The target was the sulfur carrier subunit of molybdopterin synthase from Alphaproteobacteria, and the binder was an antibody Fv.

Target sequence: MKIFYFSWVREKVGISNEDFSLPQHVTNIEQLAKFLQSKGGGYSDAFADLSVIKAAVNREHVKLDCAISENDEVAFFPPVTGG

Starting Fv: VH: EVQLVESGPSLVKPSQTLSLTCSVTGDSITGDYWNWIRKFPGNKLEFMGYIDYEGYIVYKPSLKSRISITRDTSKNQYFLQLNSVTAEDTATYYCAREIFDLQQMSERMAYWGQGTSVTVSS VL: DIQMTQTTSSLSASLGDGITISCRASQDVKNDVNWYQQKPDGTVKLLIYYTNYLHSGVPSRFSGSGSGTDYSLTISNLEQEDIATYFCQQTLYVPETFGGGTKLEIK

The site included a strand surface bearing F4, F6, A56, A75 and F77, a helix carrying R10 and E11, and the loop-to-strand stretch from G14 to D19. Other loops contributed S7, R59 and P79 to T81.

Numbering was sequential along each chain, rather than by an antibody scheme. All structures and all gains or losses in binding were computed, and none was checked by experiment. Each round was compared with the incumbent, the best design up to that point.

## Round 1

Heavy-chain S28L and Y33S left predicted binding essentially unchanged. Position 28 made no steady target contact with either side chain. The tyrosine at 33 had packed on target S7 and hydrogen-bonded to its backbone, whereas serine only grazed it. New hydrogen bonds from heavy-chain Y50 and Y56 may have offset this and other losses. The starting design remained the incumbent.

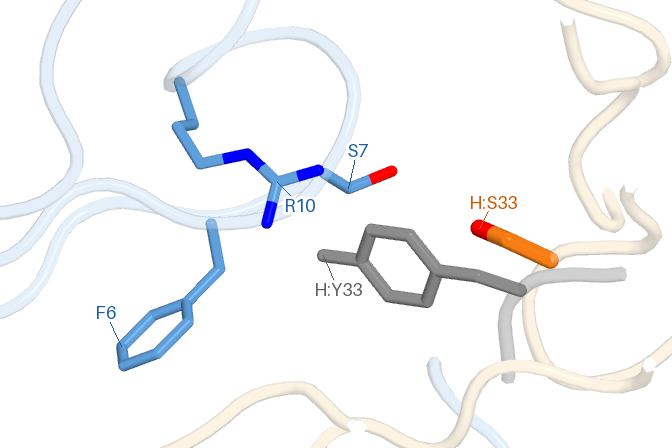
Heavy-chain Y33S near target F6, S7 and R10, with the old side chain gray, the new one orange and target residues blue. Here and below, any dashes link polar atoms that lie close in one sampled model; the text follows the consensus of the predictions, so the two can differ.

## Round 2

With heavy-chain Y53D and light-chain L92I, predicted affinity was lower. The tyrosine had rested against target S7, P78 and V80, while the leucine had packed on target N17 and shared a backbone hydrogen bond with S16. The variant could not be placed reliably on the target, so there were no new contacts to explain the decline. Both substitutions were discarded.

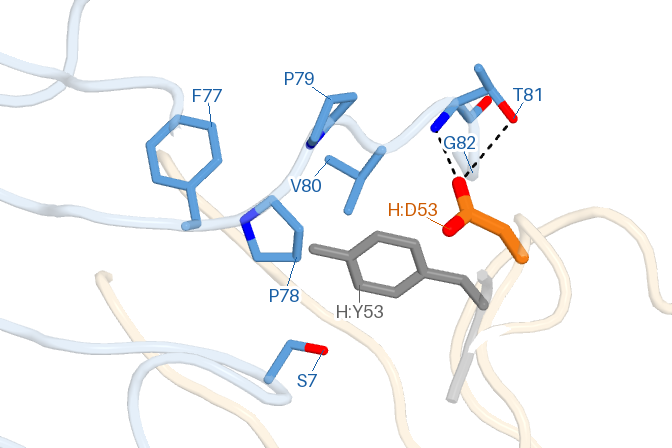
Heavy-chain Y53D beside target S7 and F77 to G82.

## Round 3

Light-chain L92Q and Y93W were predicted to stabilize the complex greatly. Glutamine kept the backbone pairing with target S16 and added hydrogen bonds to the backbones and side chains of S16 and N17. Its amide can both donate and accept such bonds, which probably suited this polar edge better than leucine. Tryptophan packed on target I15, as tyrosine had. The pair became the incumbent, although their separate contributions were unknown.

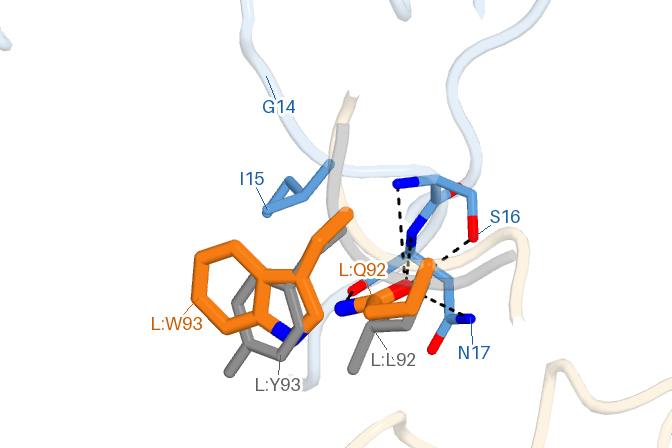
Light-chain L92Q and Y93W along target G14 to N17.

## Round 4

Predicted binding was sharply reduced by heavy-chain Q103D and light-chain Y50H. Aspartate retained the backbone hydrogen bond to target R59 but lost glutamine's bond to that residue's backbone, and it formed no salt bridge. Histidine gave up tyrosine's hydrogen bond to target K2 and its packing on F4. Both replacements may have been too short, and neither was kept.

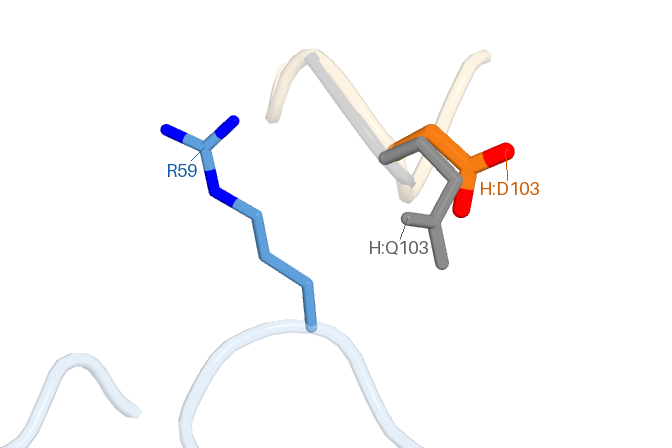
Heavy-chain Q103D next to target R59.

## Round 5

Heavy-chain D52G with light-chain Q92W made the Fv much less likely to bind, by the model. The aspartate had only brushed target S7 and W8, whereas the glutamine had supplied the hydrogen-bond network at S16 and N17. No dependable pose emerged. A bulky indole could have disrupted that network, or glycine could have loosened its own loop. The incumbent stood.

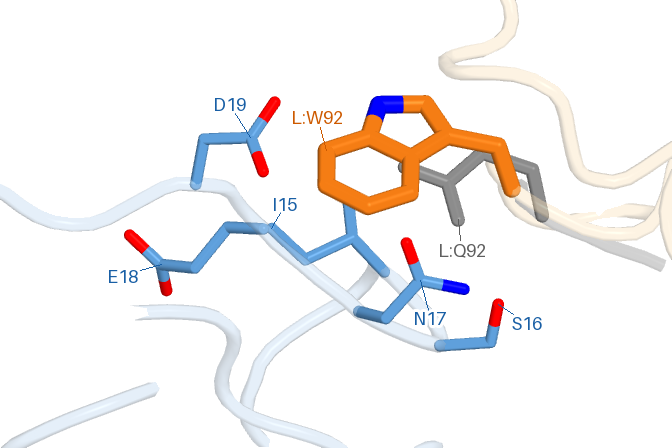
Light-chain Q92W beside target I15 to D19.

## Round 6

After heavy-chain M105V and light-chain W93H, predicted affinity was about the same. Valine still packed on target F4, F6 and R59, but no longer reached E73 and A75. Histidine merely skimmed target G14 and I15. The outer contacts of methionine and the bulk of tryptophan thus appeared dispensable, but with no gain the pair was not adopted.

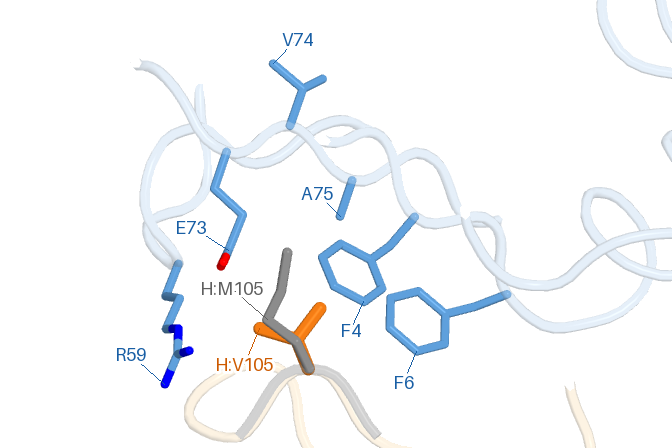
Heavy-chain M105V over target F4, F6, R59 and E73 to A75.

## Round 7

Heavy-chain S28Q and F100G, together with light-chain Y50L, were expected to reduce affinity substantially. Position 28 again stayed clear of the target. Glycine removed the ring that had packed on target F6 and F77, and leucine lost tyrosine's contacts with target K2 and F4. Uncovering these aromatic target residues was a plausible cause. All the substitutions were dropped.

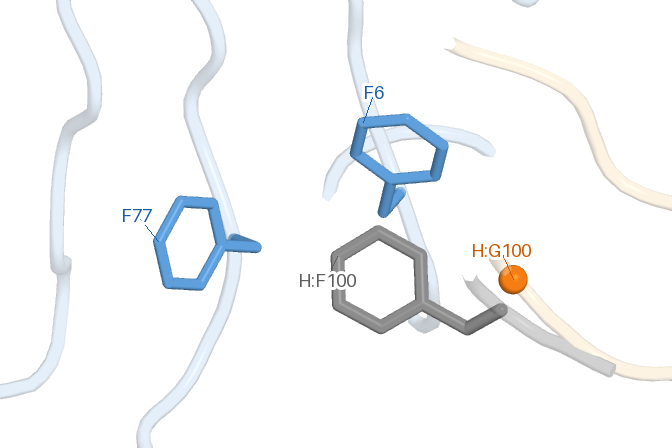
Heavy-chain F100G facing target F6 and F77.

## Round 8

Combining heavy-chain S106F with light-chain W93D gave much lower predicted affinity. Phenylalanine gained packing on target F4, where serine had only grazed F6. Aspartate largely lost contact with target I15, and light-chain Q92 lost a bond to the S16 backbone. Since histidine had been tolerated with similarly sparse contact, the charge at 93 or the added bulk at 106 was a likelier cause than lost packing. The pair was set aside.

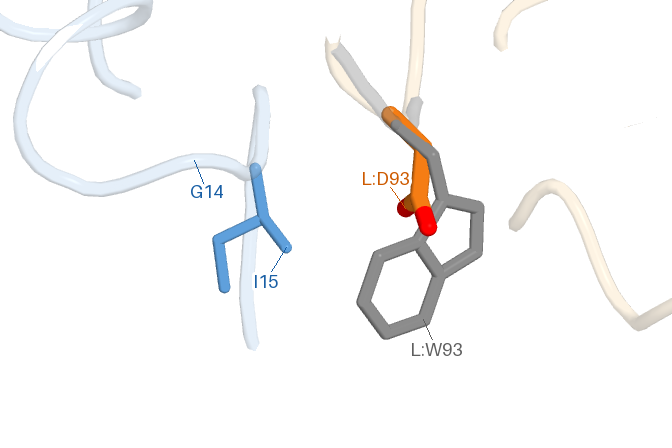
Light-chain W93D near target G14 and I15.

## Round 9

Heavy-chain Y53L and light-chain Y50Q were predicted to destabilize the complex. Leucine preserved the packing on target P79 and V80 and extended it to T81. Glutamine, like histidine and leucine before it at light-chain 50, made no steady contact. This recurring loss suggested that tyrosine's long, hydroxyl-tipped ring was needed to span target F4 and K2, although it was never replaced alone. The incumbent was retained.

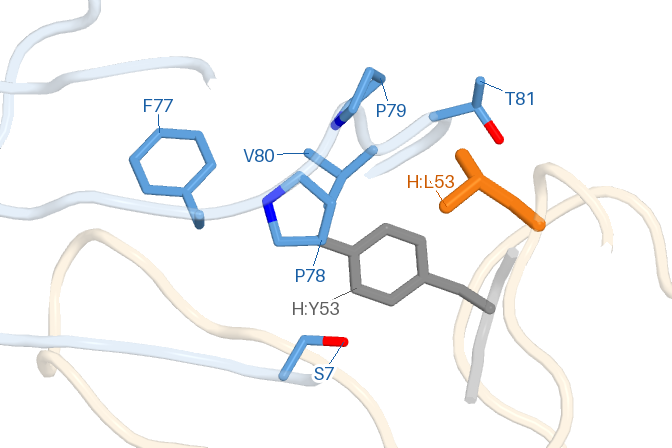
Heavy-chain Y53L against target S7 and F77 to T81.

## Round 10

The Fv carrying heavy-chain L102V and light-chain K30G was far less likely to bind, by the model. Valine kept contact with target H61 and F77 but fell short of A56 and R59. Lysine had only lightly touched target N17 and D19, and glycine just brushed N17. Poorer filling of the hydrophobic surface may have mattered, as may the removal of a positive charge near D19. Neither substitution went forward.

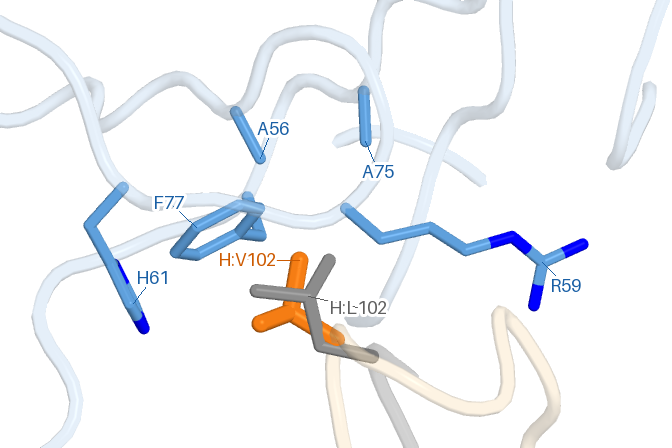
Heavy-chain L102V among target A56, R59, H61, A75 and F77.

## Round 11

Predicted binding was reduced with heavy-chain M105L and light-chain Q92N. Leucine lost the same contacts with target E73 and A75 that valine had given up without apparent cost. Asparagine reproduced glutamine's hydrogen bonds to target S16 and N17. The contacts therefore did not explain the decline, and the incumbent stayed.

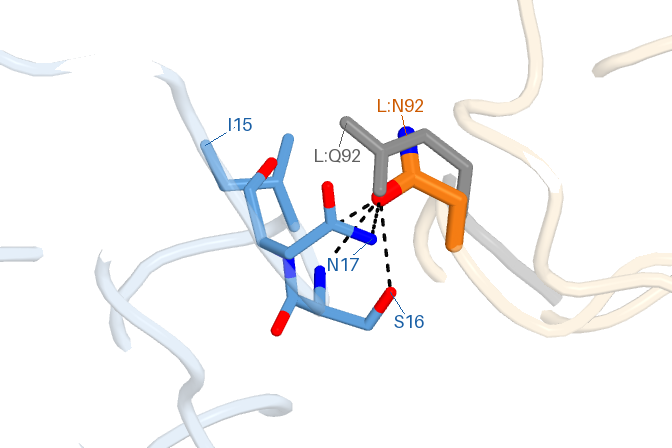
Light-chain Q92N alongside target I15, S16 and N17.

## Round 12

Heavy-chain Y53D and light-chain T91I were expected to enhance affinity. Aspartate traded packing on target P79 and V80 for hydrogen bonds to the side chain and backbone of T81. Isoleucine kept the backbone hydrogen bond to target R10 and also packed against it, consistent with the partly nonpolar character of arginine. The pair became the incumbent. Y53D had also appeared in round 2, so that earlier loss probably reflected its partner substitution or the different background.

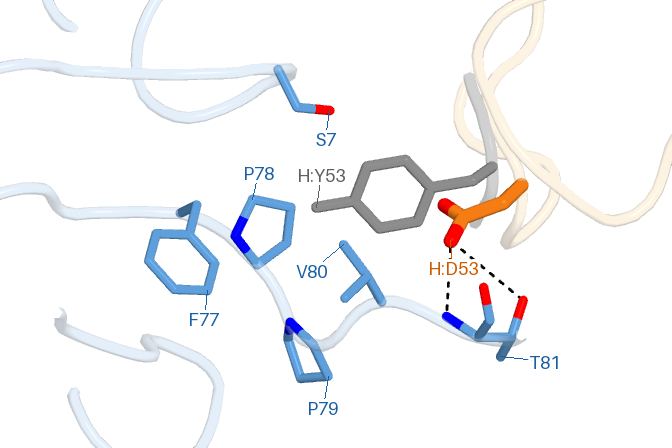
Heavy-chain Y53D near target S7 and F77 to T81.

## Round 13

Predicted affinity fell steeply with heavy-chain V58K and light-chain Q92E. Lysine packed on target E11, as valine had, without forming a salt bridge. Glutamate retained the hydrogen bonds to target S16 and N17. No lost contact accounted for the result, though placing charged groups in the interface may have carried a desolvation cost. Both were rejected.

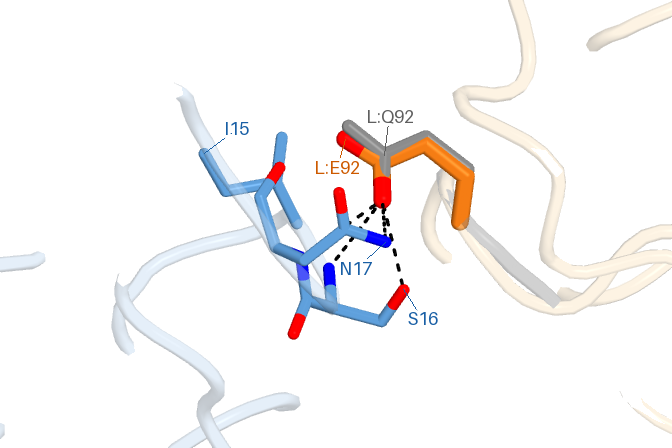
Light-chain Q92E next to target I15, S16 and N17.

## Round 14

Heavy-chain E54I and F100L, along with light-chain Q92L, were predicted to destabilize the complex severely. The glutamate had scarcely reached target P79, but the phenylalanine had covered F6, F77 and V80, and the glutamine had bonded to S16 and N17. The variant's position on the target was too uncertain to interpret. Losing an aromatic ring and an amide together was a reasonable explanation, and the incumbent was kept.

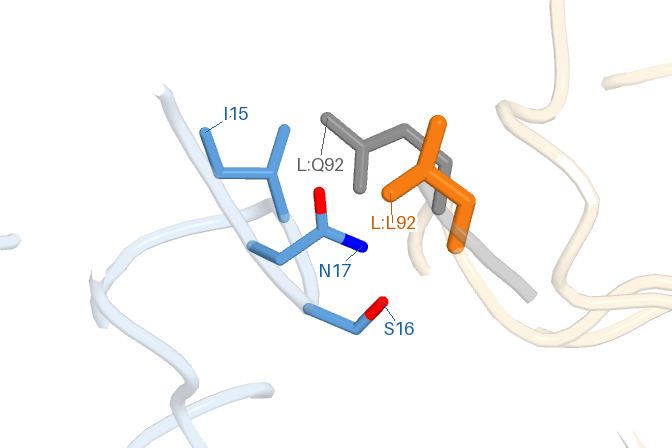
Light-chain Q92L by target I15, S16 and N17.

## Round 15

With heavy-chain Q103W and light-chain D32Q and I91T, predicted binding was greatly reduced. Tryptophan packed on target R59 but, like aspartate earlier, lost the bond to its backbone. Glutamine at 32 kept the hydrogen bond to target S16 and added packing, while threonine gave up the packing on R10. Light-chain Y50 also lost its packing on target F4, perhaps because the longer residue at 32 shifted the fit. None was carried forward.

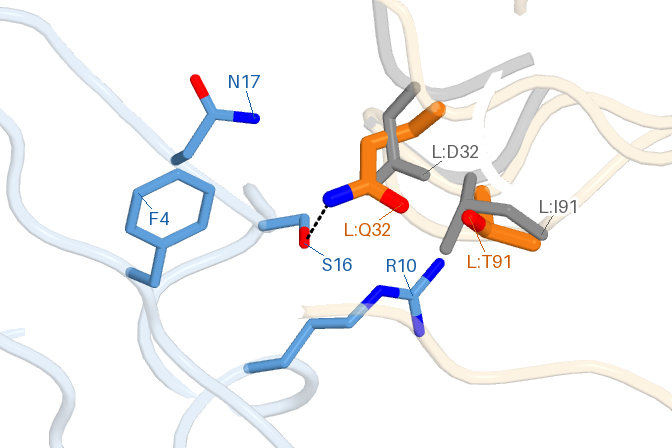
Light-chain D32Q and I91T with target F4, R10, S16 and N17.

## Round 16

Heavy-chain Y33Q and A110D, combined with light-chain K30R, gave higher predicted affinity. Glutamine kept the packing on target S7 and added a hydrogen bond, while position 110 made no steady contact before or after. Arginine preserved the salt bridge that lysine had by then formed with target D19, bonded to the N17 side chain and backbone, and packed on N17 and E18. Its broad guanidinium group probably suited this polar strand, despite the nearby positive charge of target K2. This variant became the incumbent.

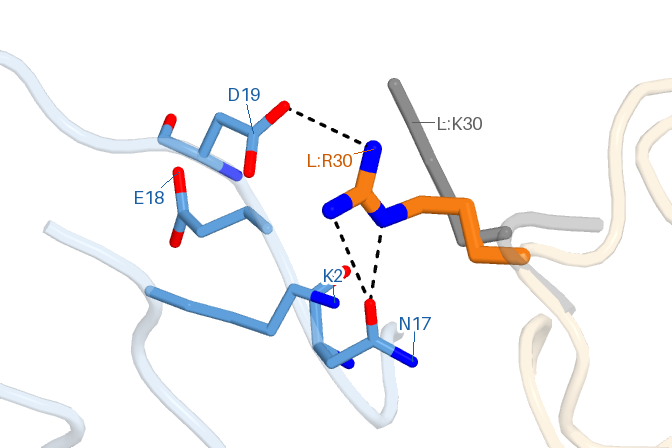
Light-chain K30R beside target K2, N17, E18 and D19.

## The final design

The round 16 variant was the best overall, with a confidently modelled interface and much higher predicted affinity than the start. It carried heavy-chain Y33Q, Y53D and A110D, and light-chain K30R, T91I, L92Q and Y93W. In this structure, heavy-chain E54 rather than D53 bonded to target T81.

Final Fv: VH: EVQLVESGPSLVKPSQTLSLTCSVTGDSITGDQWNWIRKFPGNKLEFMGYIDDEGYIVYKPSLKSRISITRDTSKNQYFLQLNSVTAEDTATYYCAREIFDLQQMSERMDYWGQGTSVTVSS VL: DIQMTQTTSSLSASLGDGITISCRASQDVRNDVNWYQQKPDGTVKLLIYYTNYLHSGVPSRFSGSGSGTDYSLTISNLEQEDIATYFCQQIQWVPETFGGGTKLEIK

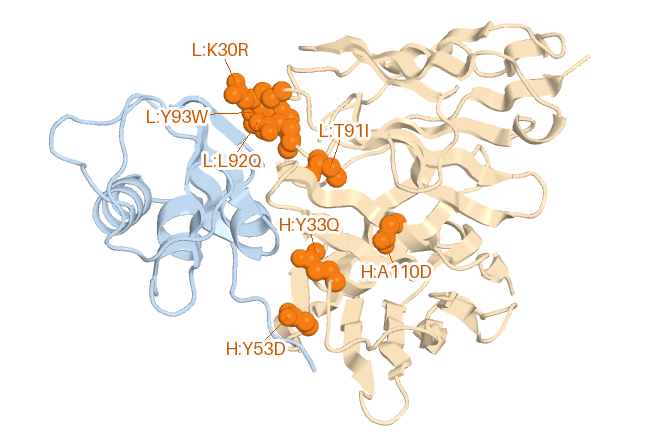
The final complex, with the target pale blue, the binder pale orange and side chains that differed from the start as orange spheres.

## What the target favored

Because substitutions always came in groups, these preferences were inferences. On the target's F4, F6 and F77 surface, the predictions favored hydrophobic cover: phenylalanine at heavy-chain 100, leucine at 102, and methionine or valine at 105. They also favored tyrosine at light-chain 50, and glutamine at heavy-chain 103 to reach the target R59 backbone.

Along target S16 to D19, the favored partners were polar, with glutamine at light-chain 92, aspartate at 32 and arginine at 30. Light-chain 91 and 93 suited isoleucine against target R10 and a ring beside I15. Near target S7 and T81, the best design used glutamine at heavy-chain 33 and acidic residues at 53 and 54.

The predictions argued against shrinking heavy-chain 100 or 102, replacing light-chain Y50, Q92 or heavy-chain Q103, and adding charge at heavy-chain 58 or light-chain 93.